Designing a minibinder for a cyanobacterial opioid growth factor receptor-related protein

A surface that mixes oily side chains with polar groups poses a chemical problem: a binder must cover the former without stranding the hydrogen-bonding partners of the latter. The target here, an opioid growth factor receptor-related protein from Cyanophyceae, presented such a surface across helices, loops and strands. All structures and binding outcomes below came from computation, not measurement.

Target sequence: MNHQKQLTAMLIPFYLGEQQDSEGRTIQEMWAWDFEELECVHNYIQWLFPLPEQSAFNHNAPIVNEEVIQAFQDNPHLRQNLLRSFTVMLKFYGLQRHESNDGKILVSQSEDYPNRKREWVHPSFYYFKTNK

Starting binder: MKKIKEFRFEDGDIEIYLDVALNEDGKPTIVIDPNDLEDLLELAKIFTLIAEAKIRKYELEEEEEDKEELEELEELREKLLKYLDKLIGDPDE

Predicted complex (target, then binder):
């Protein structure tokens, strides 16, 4: 209880870029990671895209509660930072986003999609094993 | 822009629902409402689950444990990637 509430309380300061996550990383560092880092760094995804359920894989994952949802609704800076995180992961998967005339986000293939799709079938796990 | 239909991914307790439309060139696009956090996070579930499956698979390989769980995690990752490709990949013709 107290540990999970502490993690969730860290979400908004983390997403504002004001504090680190539980492993000492900032959101700005995650936005700057290259594709090898996005592939191989452990347990960052639950901070970029927190969910309303406890992660079965990362016991230090924050959980979205009603306060977090309300903060994102009330604060455009939080929504812009979430969209920035989204853009980083879209690029990693060879996708891109556009805005429609009615304000929707449209996600489609980028020019890099064939290259990124090839990496999905044959993940680059090898790079980080050789660096360790 | 014409909304075509909702596409579902279902695997055990995992459910993902995304809307797809054709753009002016006739190519599929995923449509997301940026003012709805849950709608944004629906696509992000794919990214989260793929990343978690990879990390769990790596951990099991280091411990040399449960070959059946390793296969299940790889199947989940492949299903999620195929679902993504179905939504926005090349049409078959």
């Amino acid at each position: 209880m107290n540990h999970q509430k502490q993690l969730t309380a860290m979400l908004i300061p983390f997403y504002l870029g004001e504090q680190q996550d539980s492993e000492g990383r900032t959101i700005q560092e995650m936005w700057a990671w290259d594709f090898e880092e996005l592939e191989c760094v452990h347990n960052y995804i639950q901070w970029l895209f927190p969910l309303p359920e406890q992660s079965a894989f990362n016991h230090n994952a924050p959980i979205v509660n009603e306060e977090v949802i309300q903060a994102f609704q009330d604060n455009p800076h939080l929504r812009q930072n979430l969209l920035r995180s989204f853009t980083v992961m879209l690029k990693f998967y060879g996708l891109q986003r556009h805005e429609s005339n009615d304000g929707k986000i449209l996600v489609s293939q980028s020019e890099d999609y064939p290259n990124r799709k090839r990496e999905w079938v044959h993940p680059s796990f090898y790079y980080f094993k050789t660096n360790k | 822009m014409k909304k075509i239909k909702e596409f579902r991914f279902e695997d055990g307790d995992i459910e993902i629902y995304l809307d797809v439309a054709l753009n002016e060139d006739g190519k599929p696009t995923i449509v997301i409402d940026p003012n709805d956090l849950e709608d944004l996070l629906e696509l992000a579930k794919i990214f989260t689950l793929i990343a978690e499956a990879k990390i769990r698979k790596y951990e099991l390989e280091e411990e040399e444990e449960d070959k059946e769980e390793l296969e299940e995690l790889e199947e989940l990752r492949e299903k999620l990637l195929k679902y993504l490709d179905k939504l926005i990949g090349d049409p078959d013709e």

The 93-residue binder laid two helices against the target and paired one strand with a target strand. Each step mutated the parent sequence, meaning the best binder up to that point.

Step 1. L81Q was predicted to be harmless. In the binder's second helix, Leu81 had rested against target Trp120. Glutamine kept that contact and also reached target Lys117 and Val121, but with no net benefit, so leucine stayed.

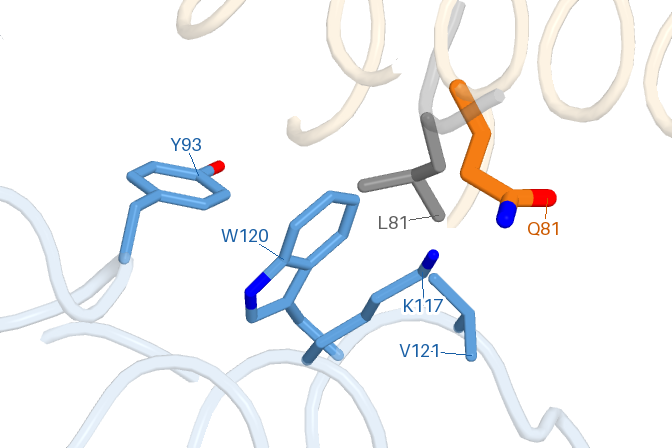
L81Q near target Lys117, Trp120 and Val121, with the old side chain gray, the new one orange and target residues blue. The close-ups each come from a single predicted structure, whose polar contacts are dashed; a bond that most other predictions lack is treated as absent in the text.

Step 2. L43Y/E52Q/R56Q came out behind in the prediction. These first-helix positions all kept their target partners: Tyr43 met Phe86, Gln52 hydrogen-bonded to Gln46 and Ser55, and Gln56 lay against Phe57. The contacts did not explain the setback, and the trio was dropped.

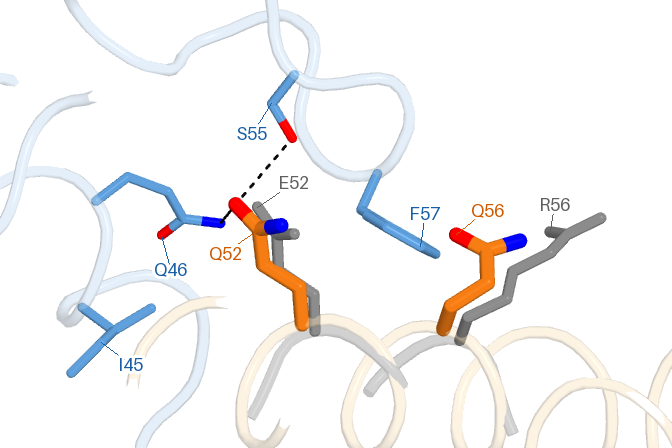
E52Q and R56Q with target Gln46, Ser55 and Phe57.

Step 3. L84Q was predicted to impair binding. From the second helix, Leu84 had nestled against target Leu95 and Trp120, which glutamine only grazed. A polar amide was probably a poor match for this oily patch, and leucine was retained.

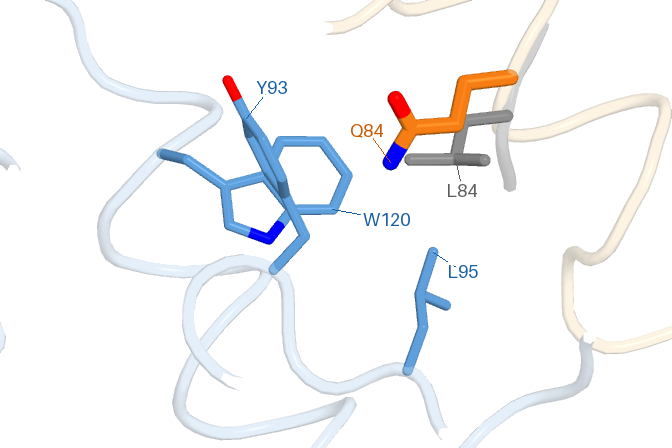
L84Q beside target Tyr93, Leu95 and Trp120.

Step 4. With I32P, the modelled interface deteriorated. Ile32, on the binder's pairing strand, had touched target Phe86 and hydrogen-bonded backbone to backbone with target Ile105. Proline brushed target Ile105 and Val107 but lost both original interactions. Lacking a backbone NH, it likely disrupted the pairing and was rejected.

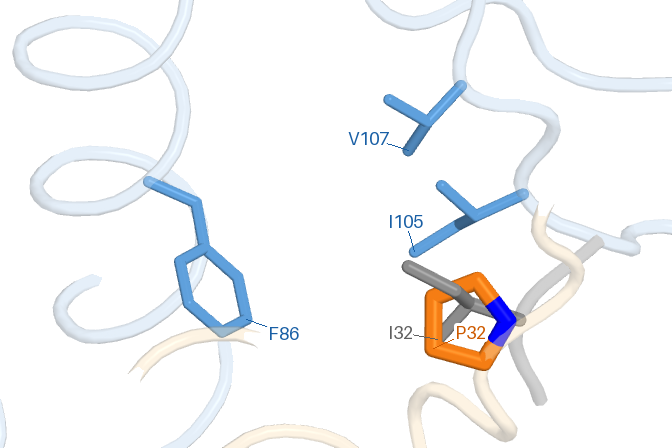
I32P with target Phe86, Ile105 and Val107.

Step 5. G89P was predicted to be harmful. Glycine and proline alike only skimmed target Gln109 from the loop after the second helix. Proline's rigid ring may have constrained that loop, though the contacts offered no clear explanation. The parent sequence stood.

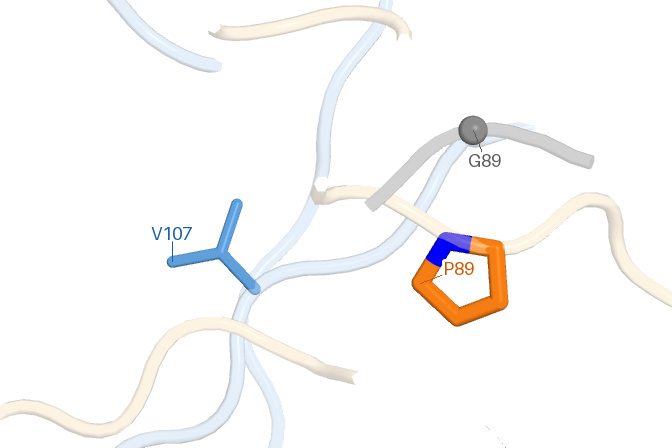
G89P near target Val107, with the old binder laid onto the new pose.

Step 6. I30P fell behind the parent sequence in the prediction. The backbone hydrogen bond between binder Ile30 and target Val107 disappeared, leaving only glancing contact with the target strand. Proline again seemed unsuited to strand pairing and was discarded.

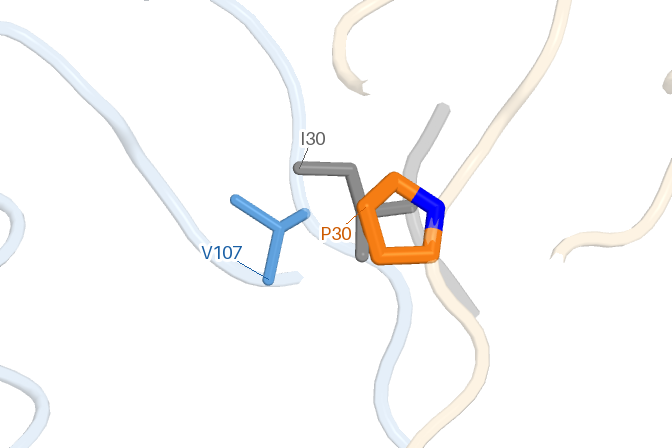
I30P beside target Val107.

Step 7. The modelled interface deteriorated with L37M/L81W/L84P. Met37 kept leucine's contacts with target Ile69 and Phe72 and added Gln73 and Leu82, while Trp81 touched target Tyr93 as well as Trp120. Pro84, however, lost target Leu95 and Trp120, and the binder shifted position. A helix-breaking proline was a plausible cause, but it was not tested alone. None of the three was kept.

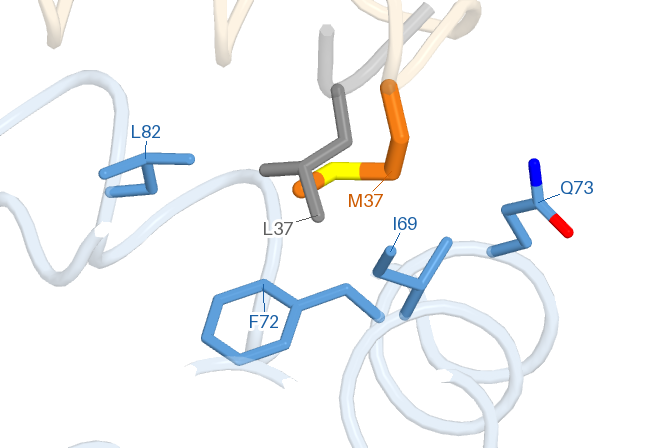
L37M with target Ile69, Phe72, Gln73 and Leu82.

Step 8. I30V was predicted to impair binding. Valine preserved the backbone hydrogen bond to target Val107, though farther away binder Tyr58 lost target His42 and binder Ile88 lost target Tyr113. The local contacts did not reveal why one carbon mattered. Isoleucine remained.

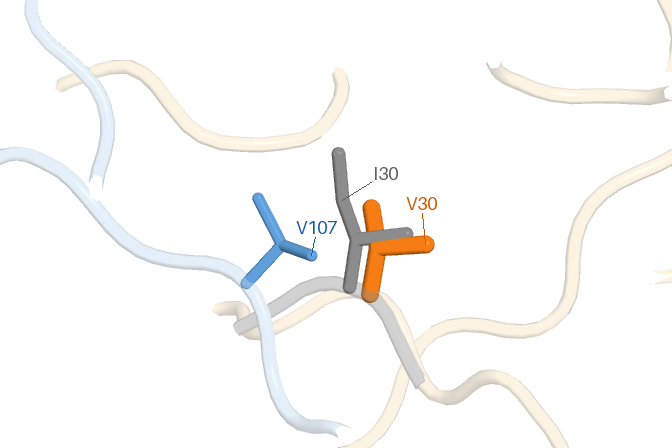
I30V next to target Val107.

Step 9. E61Q left predicted binding about the same. Neither glutamate nor glutamine held a steady target contact from this first-helix position, which may be why removing the charge mattered little. The parent sequence was unchanged.

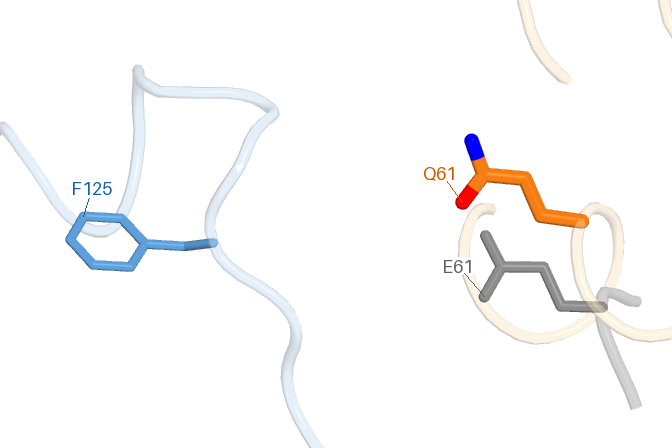
E61Q near target Phe125.

Step 10. K54E was predicted to improve binding. In the first helix, Lys54 had formed a salt bridge with target Glu39, whereas Glu54 lay against target Tyr126. Binder Lys57 and Arg77 also gained hydrogen bonds to the target backbone at Pro123 and His122, respectively. Closer engagement with this stretch of the target apparently outweighed the lost ion pair, and the mutant became the parent sequence.

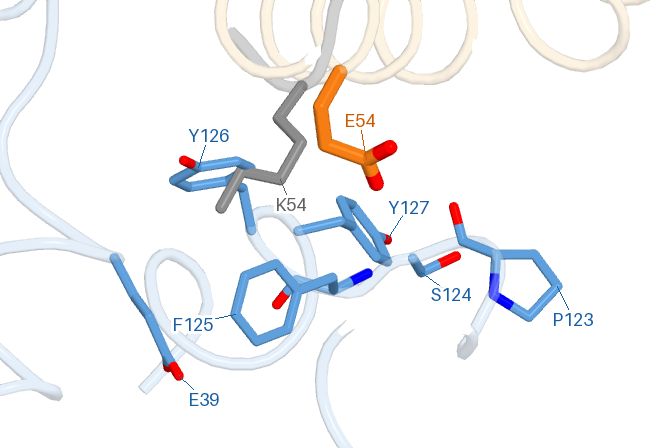
K54E with target Glu39 and the stretch from Pro123 to Tyr127.

Step 11. F47L came out far behind in the prediction. From the first helix, Phe47 had reached into a hydrophobic cluster of target Phe86, Met89, Leu90 and Tyr93. Leucine held the two aromatics and touched target Phe49, but lost Met89 and Leu90. It was probably too small for the space, so phenylalanine stayed.

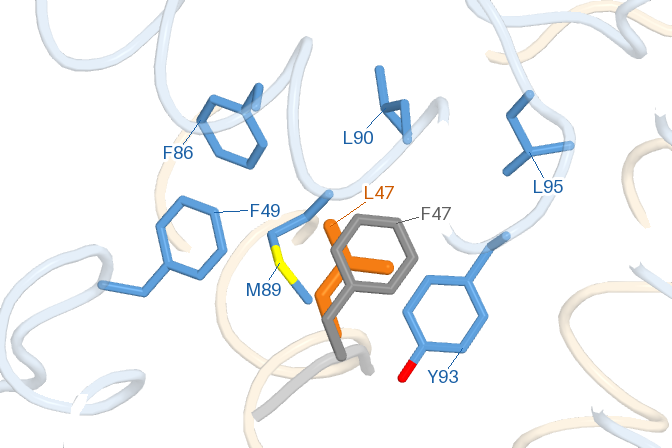
F47L among target Phe49, Phe86, Met89, Leu90 and Tyr93.

Step 12. L43Y, this time alone, was predicted to be very harmful. Tyrosine touched target Phe86 just as leucine had, but binder Leu84 lost target Leu95 and binder Lys57 lost its hydrogen bond to target Pro123. The bulkier, hydroxyl-bearing ring may have fitted poorly in these nonpolar surroundings, which could also have contributed in step 2. It was rejected.

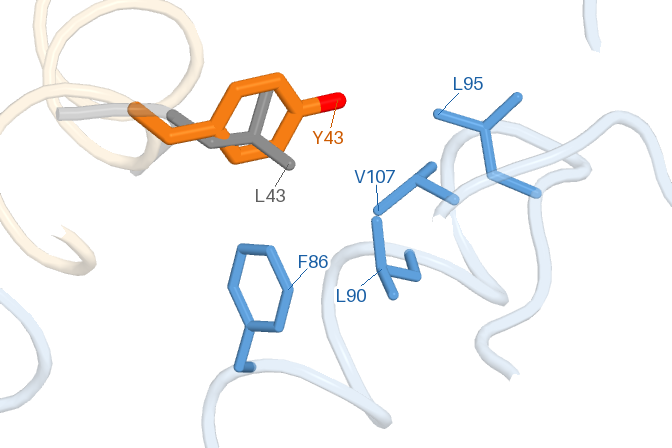
L43Y with target Phe86, Leu90, Leu95 and Val107.

Step 13. I88T made little difference to predicted binding. At the end of the second helix, threonine kept contact with target Leu95 and still hydrogen-bonded to target Gln109, while trading target Tyr113 for Ser108. A smaller, more polar residue seemed tolerable, but it was not adopted.

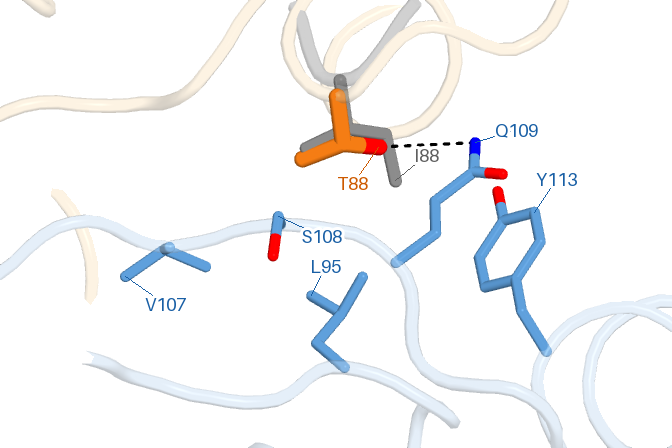
I88T with target Leu95, Ser108, Gln109 and Tyr113.

Step 14. K57Q came out level in the prediction. Glutamine gave up the hydrogen bond from binder Lys57 to the backbone of target Pro123, while binder Asp90 gained one to target Gln109. The lysine's bond was therefore perhaps dispensable or compensated for. The parent sequence kept Lys57.

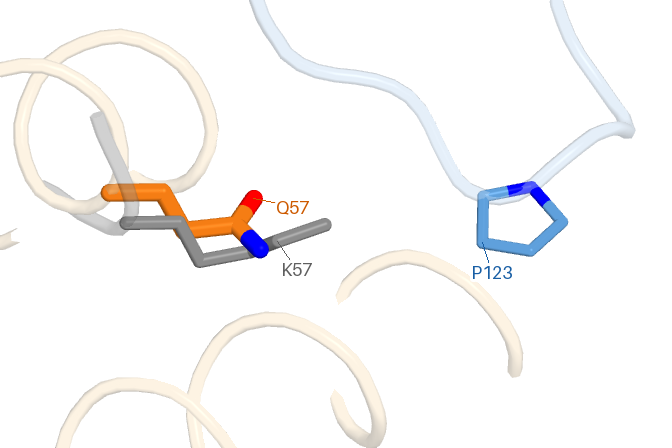
K57Q near target Pro123.

Step 15. With K27Y/L41I/G89S, the modelled interface improved. On the pairing strand, Tyr27 had no steady target contact, like the lysine before it. In the first helix, Ile41 settled against target Pro52, where leucine had only grazed target Pro50 and Val64. Ser89 turned glycine's faint contact with target Gln109 into a hydrogen bond. Either new interaction could have helped, but no mutation was isolated. All three entered the parent sequence.

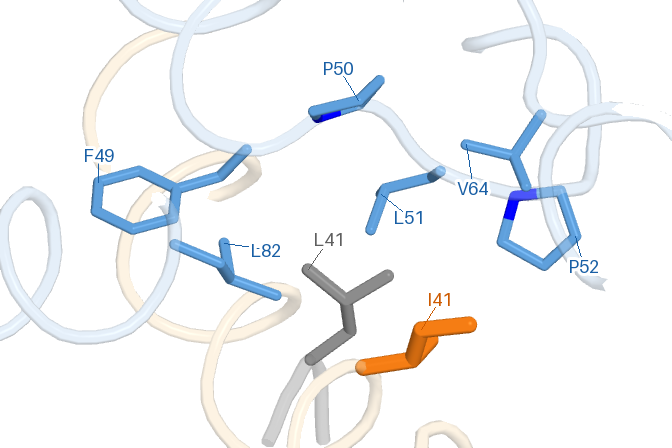
L41I with target Pro50, Pro52 and Val64.

Step 16. A44L was predicted to impair binding. Binder Ala44 already touched target Phe49 and Phe86. Leucine added target Leu82, but binder Ile41, a helical turn away, lost target Pro52. The larger side chain may have crowded a snug spot, and alanine was retained.

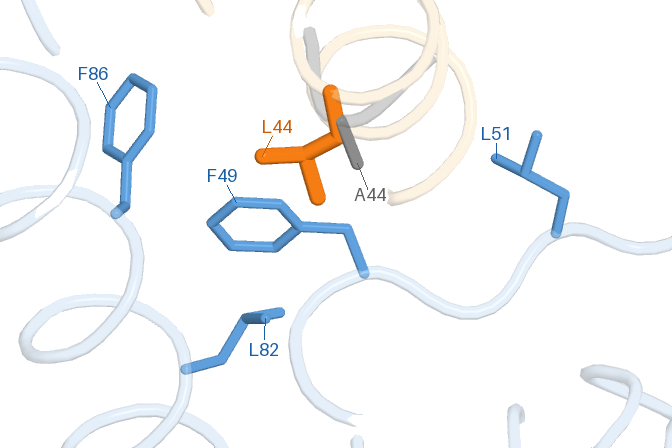
A44L with target Phe49, Leu82 and Phe86.

Step 17. L43E/E52D/D85E sharply impaired predicted binding. Glu43 hardly reached target Phe86. The shorter Asp52 kept its hydrogen bond to target Gln46 but lost the one to Ser55. Glu85 preserved the salt bridge to target Lys117 but lost the hydrogen bond to Tyr113. A charge in an oily spot and mismatched side-chain lengths were all plausible causes, and the set was discarded.

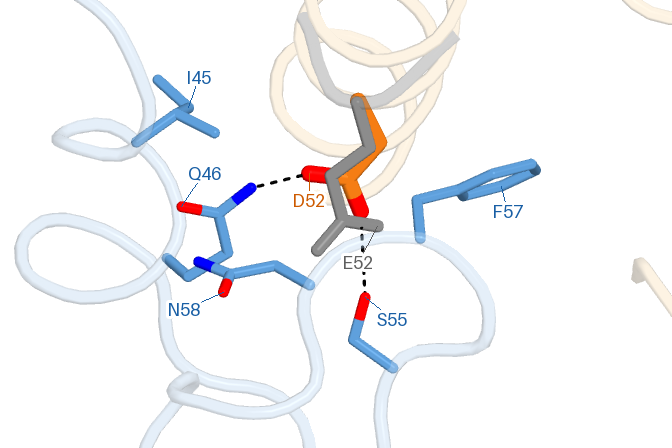
E52D with target Gln46, Ser55 and Phe57.

Step 18. T29V was predicted to be harmless. On the pairing strand, valine rested against target Leu106, which threonine had only brushed. The added nonpolar contact brought no clear gain, so threonine stayed.

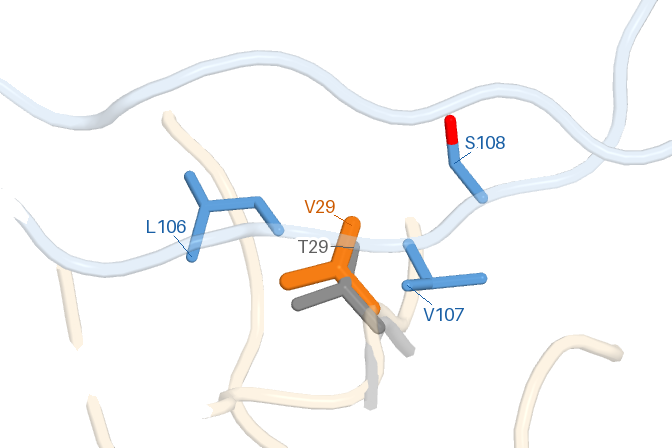
T29V beside target Leu106, Val107 and Ser108.

The best design was the one from step 15, carrying K27Y/L41I/K54E/G89S. It came out far ahead of the starting binder in the prediction, and its interface was modelled with confidence.

Final binder: MKKIKEFRFEDGDIEIYLDVALNEDGYPTIVIDPNDLEDLIELAKIFTLIAEAEIRKYELEEEEEDKEELEELEELREKLLKYLDKLISDPDE

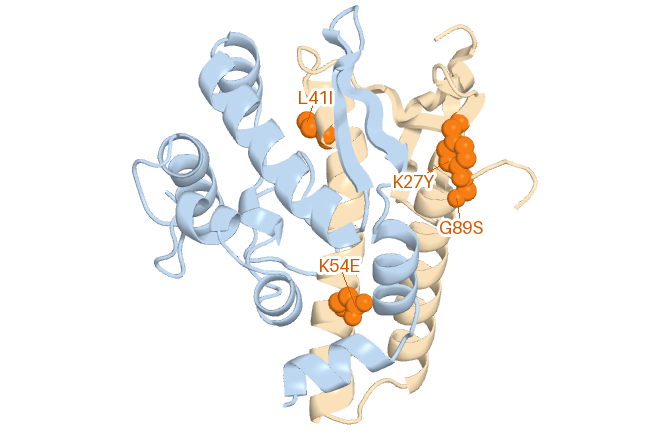
The final complex, target pale blue and binder pale orange, with side chains that differ from the start as orange spheres.

For this target, the predictions favored a closely fitted hydrophobic core. On the binder, that meant a large aromatic at Phe47 reaching target Met89 and Leu90, leucine at position 43 against target Phe86, a small Ala44 beside target Phe49, and a nonpolar Leu84 on target Leu95. They also favored isoleucines at binder positions 30 and 32, with backbones paired to target Val107 and Ile105.

Around that core, the clearest preference was for glutamate over lysine at binder position 54, beside target Tyr126. Binder Ile41 against target Pro52 and Ser89 bonding to target Gln109 were favored as a group with Tyr27. Binder Glu52, which reached target Gln46 and Ser55, and Asp85, which reached target Tyr113 and Lys117, looked worth keeping, though neither was tested alone. Binder positions 29, 57, 61, 81 and 88 each tolerated the substitution tried singly there.

The predictions argued against proline in the pairing strand or at position 89, polar groups at 43 or 84, smaller side chains at 30 or 47, and extra bulk at 44.